User: The target is a TerB family tellurite resistance protein from Rhodocytophaga.

Target sequence: MSAYTLPALYEEYSEQRKLNITFEQFTFLLTSYPVLLIVSTDGKVDIKEWNYLKKRSDDLADLLLPQETDPELIGDLKSMLLNEFKYLLMNFDTWERKFMKTLKNYLKEKPELKHSILESIYLFASVSQGICEKEEVMIEHLRKELNIEESYE

Starting minibinder sequence: GLPPEEFFAQLSAEVKAYLRELKRRLDASGGSAAQRAANAAELAAYKAEVDQKQKEYLDYLRSKGIPIDRKIRAGVYYVRELIFLYEILFQ

Predicted starting complex, target first:
Amino acid sequence: MSAYTLPALYEEYSEQRKLNITFEQFTFLLTSYPVLLIVSTDGKVDIKEWNYLKKRSDDLADLLLPQETDPELIGDLKSMLLNEFKYLLMNFDTWERKFMKTLKNYLKEKPELKHSILESIYLFASVSQGICEKEEVMIEHLRKELNIEESYE
Amino acid sequence: GLPPEEFFAQLSAEVKAYLRELKRRLDASGGSAAQRAANAAELAAYKAEVDQKQKEYLDYLRSKGIPIDRKIRAGVYYVRELIFLYEILFQ
């Protein structure tokens, strides 16, 4: 088994991006990665998909920081998360293999999150104006790549 | 019953308020493992309640002949998405 682990990828990503991102914050970039692949399926992210990515950045910043946090610091985290989503969307060549292998290993250790990852993928597919056939192919690819069974029905 | 936009706006606000309370408890505990585990268990039960509430709402819409379109489905998934982010946090 290779060393595609969350700590290893966190260190590599933080160093290459020169970010002061916490391990906890990075975990949310990792678990968001399948959504980034879905929203880019037709080669661009439409306005509704972009609005939901921004919404996710907002929700994450509110989740990660205490309610009494200085609004400027909350805004900084929202901006950083959104910038990193954009960076990853523009740099699949560099990161896709590493993120997907690391996420696969992470989900092996936390299999209870597999269902939620799949639902997150369906959220972004549901808001998309893209080609349904291409999205369906990508969903099946992601499910197989991450070893997510569809059989809860 | 509420129109779909109002239903999901109200439910997501209610869910966010509950999730913030769980986060407040975790922060007050200093991020303790015990509080994290308690939050995870409580969240699992809450997820079931939210899922049931959404199911009842969709049944209501069907009873009124209102189709469950992409926008309504996106509302359902967004509420589940909020819970998912906190599931990750409490791991």

Reply: All structures and effects on binding here are computed predictions, not measurements.

User: The first trial is R24E, in binder helix 1, where R24 has no steady contact with the target. Does this edit do anything to binding at all?

Reply: Yes, it is predicted to strengthen it. E24 makes no steady contact either, although binder F90 now rests against target L63. The effect may be indirect, since the contacts at position 24 don't explain it. R24E is carried forward in the template, the best design so far, on which each new edit is made.

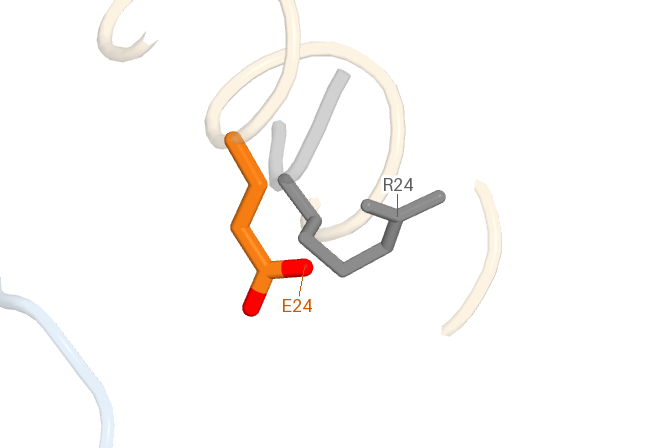
R24E, with the old side chain gray and the new one orange; target residues, blue in close-ups, are too distant to appear here. Dashes in these pictures mark polar contacts in a single prediction; the description keeps to bonds found in a majority of the models.

User: In binder helix 3, E81 forms a salt bridge with target R56 and hydrogen bonds with target Y52 and S120. Is binding impaired by E81Y?

Reply: Not at all; predicted binding is enhanced. Y81 gives up those polar links and lies against target R56, S120 and L123, while binder Y78 gains a hydrogen bond to target K55. A broad ring probably suits this patch because it can cover both the leucine and the arginine's hydrocarbon stem. The template now carries R24E and E81Y.

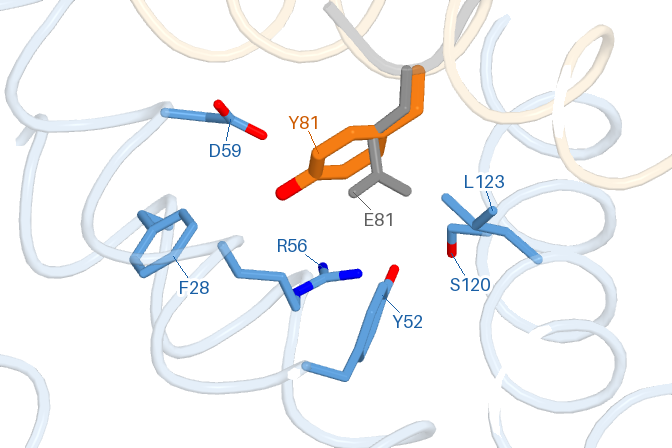
E81Y among target F28, Y52, R56, D59, S120 and L123.

User: Binder Y78, in helix 3, lies against target K55, D59 and L123 and hydrogen bonds to the first two. Does Y78H reduce how well the binder holds on?

Reply: Yes, the modelled hold is reduced, so Y78 stays. H78 still touches target K55 and L123 and bonds to D59, but loses the bond to K55. Binder L85 and Y86 also lose contact with target L60 and L63, respectively, though new contacts form elsewhere. The shorter histidine seems less able to span this patch.

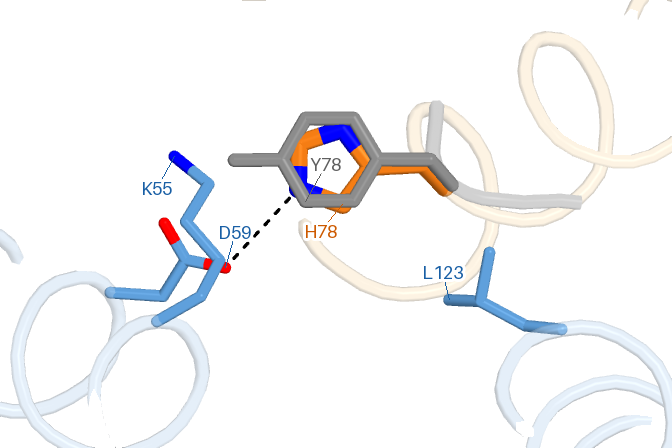
Y78H beside target K55, D59 and L123.

User: G1, in the loop that begins the binder, has no steady target contact. Does G1M affect binding at all?

Reply: Not really, it's predicted to be neutral. M1 finds no steady partner either, presumably because this end lies away from the interface. The template keeps G1.

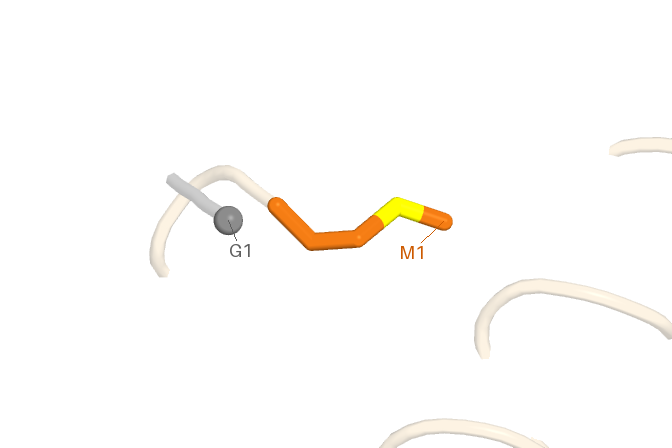
G1M, with no target residue near enough to be drawn.

User: Binder A74, in helix 3, only grazes target L123, S126 and V127. Is binding impaired by A74L?

Reply: Yes, predicted binding is severely impaired, and A74 stays. L74 presses against target L123 and S126, but closer contact need not mean a better fit. There may be too little room here for leucine to let the helix seat properly.

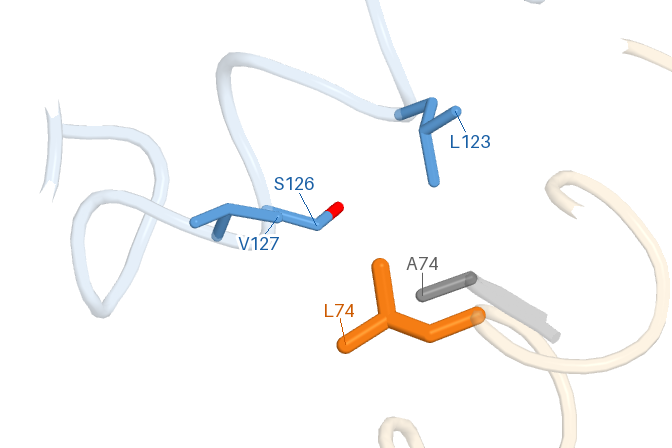
A74L facing target L123, S126 and V127.

User: Binder R20, in helix 1, rests against target Q67. Does R20T loosen the binder's hold?

Reply: Yes, the hold is expected to weaken. T20 loses target Q67 and only brushes L63. The short, branched threonine probably cannot reach the target loop as arginine does. The template keeps R20.

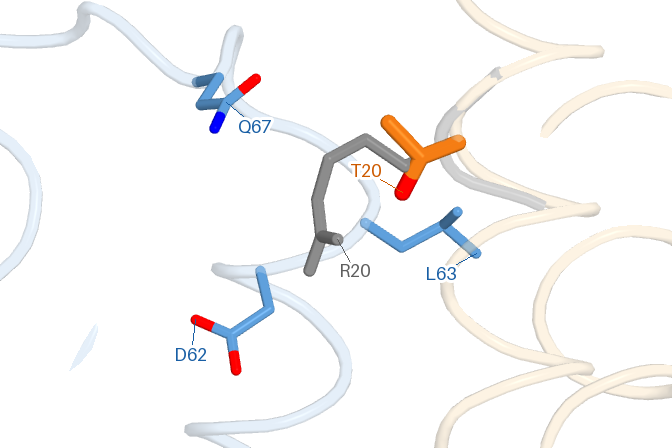
R20T near target D62, L63 and Q67.

User: The template's Y81 lies against target R56, S120 and L123. Does Y81F make any difference to binding?

Reply: Not really, the prediction is about the same. F81 meets the same residues, although binder K23 and L85 lose their close fit against target L64 and L60, respectively. This suggests that the ring provides the advantage over glutamate and the hydroxyl adds little. Y81 stays.

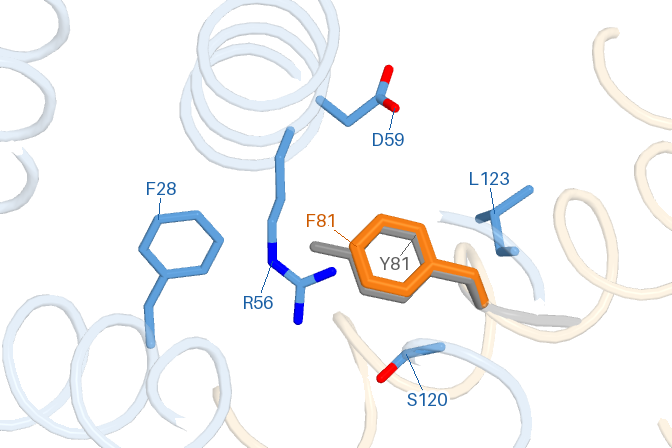
Y81F among target F28, R56, D59, S120 and L123.

User: Binder Y77, in helix 3, sits against target E119, Y122 and L123. Does binding suffer with Y77H?

Reply: Yes, computed binding suffers greatly, so Y77 stays. H77 still touches target Y122 and L123 and hydrogen bonds to E119. However, among other shifts, binder F84 leaves target T31, L113 and I117 for H115. The smaller, more polar ring likely covers its patch less well and unsettles nonpolar contacts farther along the helix.

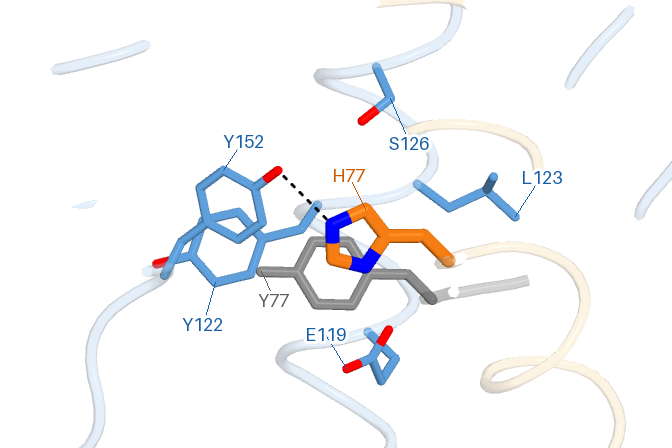
Y77H with target E119, Y122, L123, S126 and Y152.

User: Binder I88, late in helix 3, contacts target T31. Does I88Y reduce the grip on the target?

Reply: Yes, the predicted grip falls sharply. Y88 reaches target T27, T31, L103 and Y106, with a backbone hydrogen bond to Y106. Despite further gains elsewhere, binder K23 loses target L64, and binder Y77 loses target E119. Accommodating the bulky ring may pull other parts of the interface out of place. The template keeps I88.

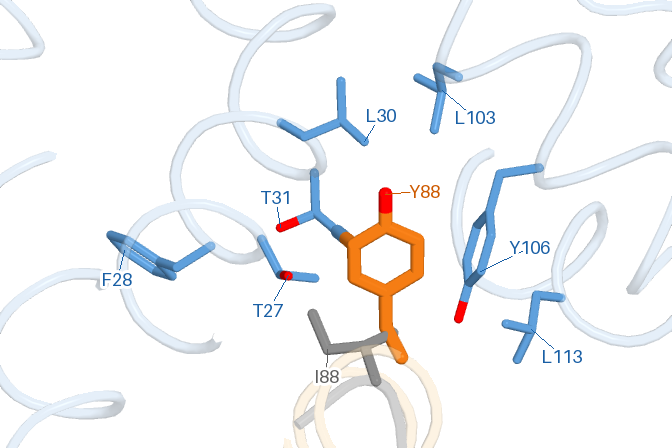
I88Y among target T27, F28, L30, T31, L103, Y106 and L113.

User: Its binder neighbor L89 touches target E24, L60 and L63. Does L89F do anything to binding?

Reply: Yes, it is predicted to weaken it greatly, so L89 stays. F89 keeps target E24 and L60 and exchanges L63 for F28 and L64. Meanwhile, binder L85 loses target L60, and binder Y86 loses target L63. The rigid ring probably fits this nonpolar surface less comfortably than leucine.

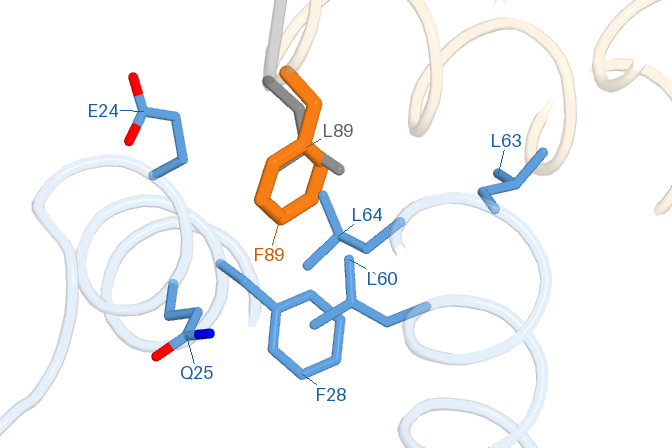
L89F with target E24, Q25, F28, L60, L63 and L64.

User: Is binding impaired by L89A, which shortens that same leucine beside target E24, L60 and L63?

Reply: Yes, modelled binding is impaired. A89 only skims target E24 and L64, although binder I88 gains target F28. With both alanine and phenylalanine faring worse, the site appears to favor leucine's intermediate size. The template is unchanged.

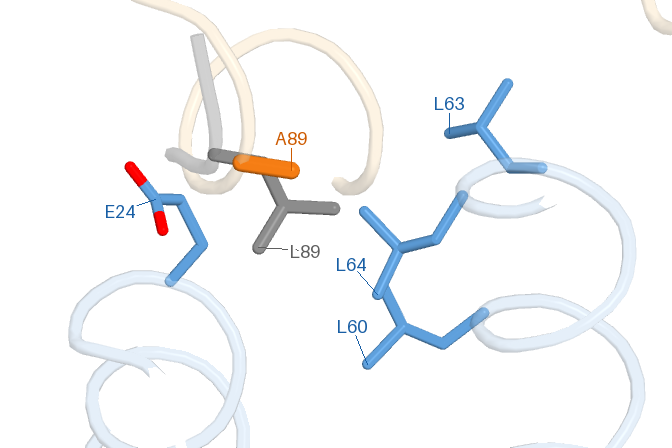
L89A near target E24, L60, L63 and L64.

User: Binder L19, in helix 1, makes only glancing contact with target L63. Does L19F lessen the binder's hold?

Reply: Yes, the expected hold is much weaker, and L19 stays. Binder F19 and K16 now lean on target L63, but binder Y86 loses that contact. Binder L85 also loses target L60, and binder K23 its hydrogen bond to target L64. The ring may crowd out a better arrangement around these leucines.

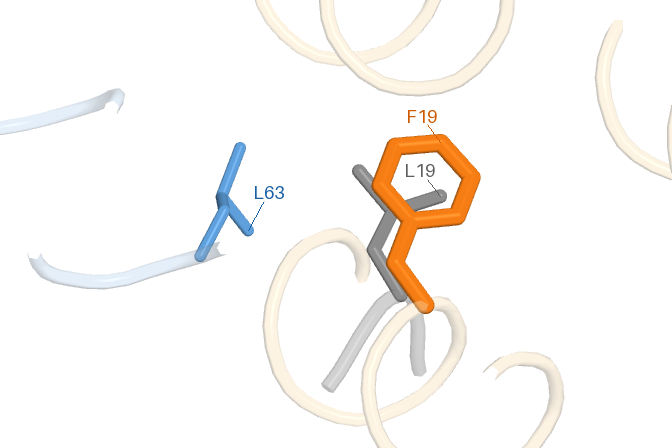
L19F next to target L63.

User: Binder K23, also in helix 1, lies along target L64 and hydrogen bonds to its backbone. Does K23N change binding at all?

Reply: Yes, predicted binding is far weaker. N23 hydrogen bonds to the backbones of target L63 and L64 but no longer lies along L64, and binder Y86 and F90 both lose target L63. Lysine's long stem may supply nonpolar contact and spacing that asparagine cannot. The template keeps K23.

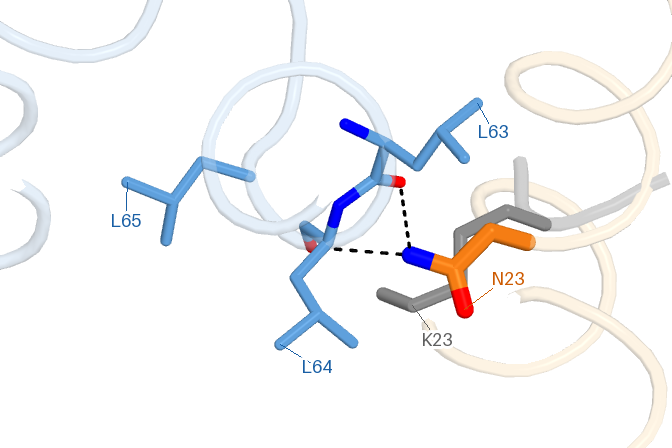
K23N beside target L63, L64 and L65.

User: Binder R70, in helix 3, rests on target S126. Is binding harmed by R70Y?

Reply: No, it's predicted to be preserved. Y70 only brushes target S126, which suggests that close contact here contributes little. With no clear gain, R70 stays.

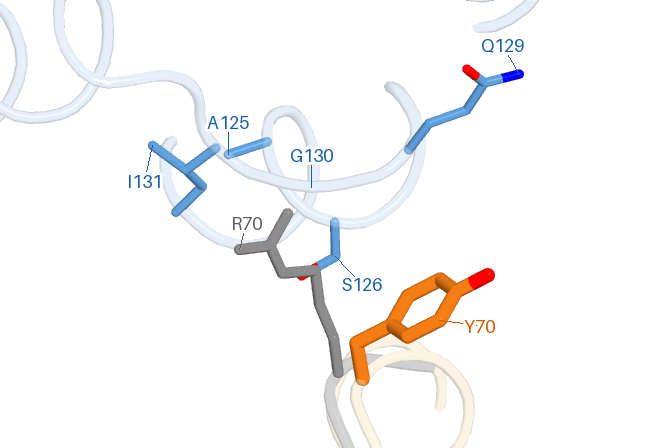
R70Y near target A125, S126, Q129, G130 and I131.

User: Binder L85, in helix 3, nestles against target F28, D59 and L60. Does L85V reduce how well the binder holds on?

Reply: Yes, the computed hold is greatly reduced. V85 keeps target F28 and picks up L63 but loses D59 and L60. Binder Y86 and F90 also lose target L63, despite gains elsewhere. Valine is shorter and less suited to helices, and either property could contribute. The template keeps L85.

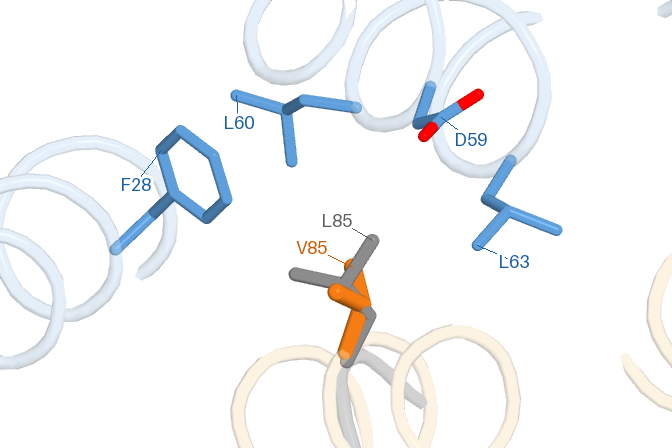
L85V among target F28, D59, L60 and L63.

User: Returning to binder I88 and its contact with target T31, does I88V do anything to binding?

Reply: Not really, it's neutral in the predictions. V88 keeps target T31 and adds T27. This position seems to accept a compact, branched side chain much more readily than tyrosine. I88 stays.

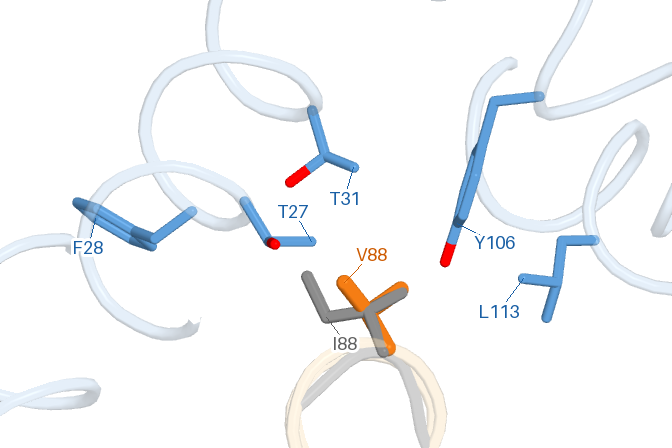
I88V with target T27, F28, T31, Y106 and L113.

User: Which design comes out best overall?

Reply: The template carrying R24E and E81Y. It is predicted to bind far better than the starting design, and its interface is modelled with confidence.

Final sequence: GLPPEEFFAQLSAEVKAYLRELKERLDASGGSAAQRAANAAELAAYKAEVDQKQKEYLDYLRSKGIPIDRKIRAGVYYVRYLIFLYEILFQ

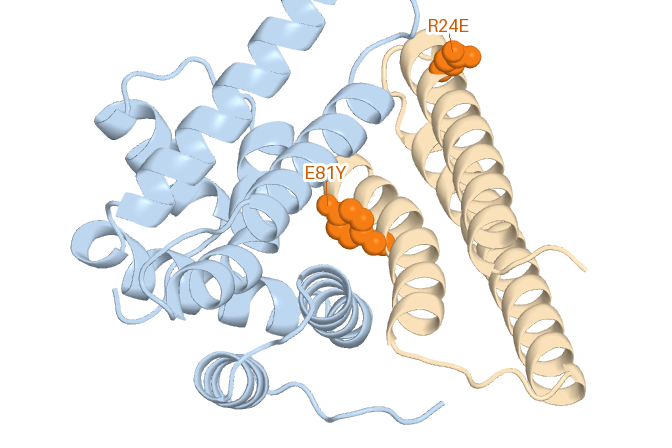
The final complex, with the target pale blue, the binder pale orange, and the side chains from R24E and E81Y as orange spheres.

User: What does this target want from a binder?

Reply: The predictions favor an interface carried mainly by binder helix 3. Around target L123, they favor tyrosine over histidine at binder positions 77 and 78, an aromatic ring at 81, and a small residue at 74. Against target F28, T31, L60 and L63, they favor leucine at binder positions 85 and 89, and isoleucine or valine at 88. Binder F84, Y86 and F90 add nonpolar contact, and binder K16 and R80 form salt bridges with target D59 and E119, respectively, though no trial tests these positions.

In binder helix 1, the predictions favor the long side chains of R20 and K23, which reach target Q67 and L64, and glutamate over arginine at 24, outside the contact surface. They disfavor enlarging binder 74 to leucine, placing aromatic rings at 19, 88 or 89, and shortening 20, 23, 77, 78, 85 or 89. Several of those edits create new contacts while others disappear, so the predictions favor side chains that fit their own site and leave the rest of the interface seated.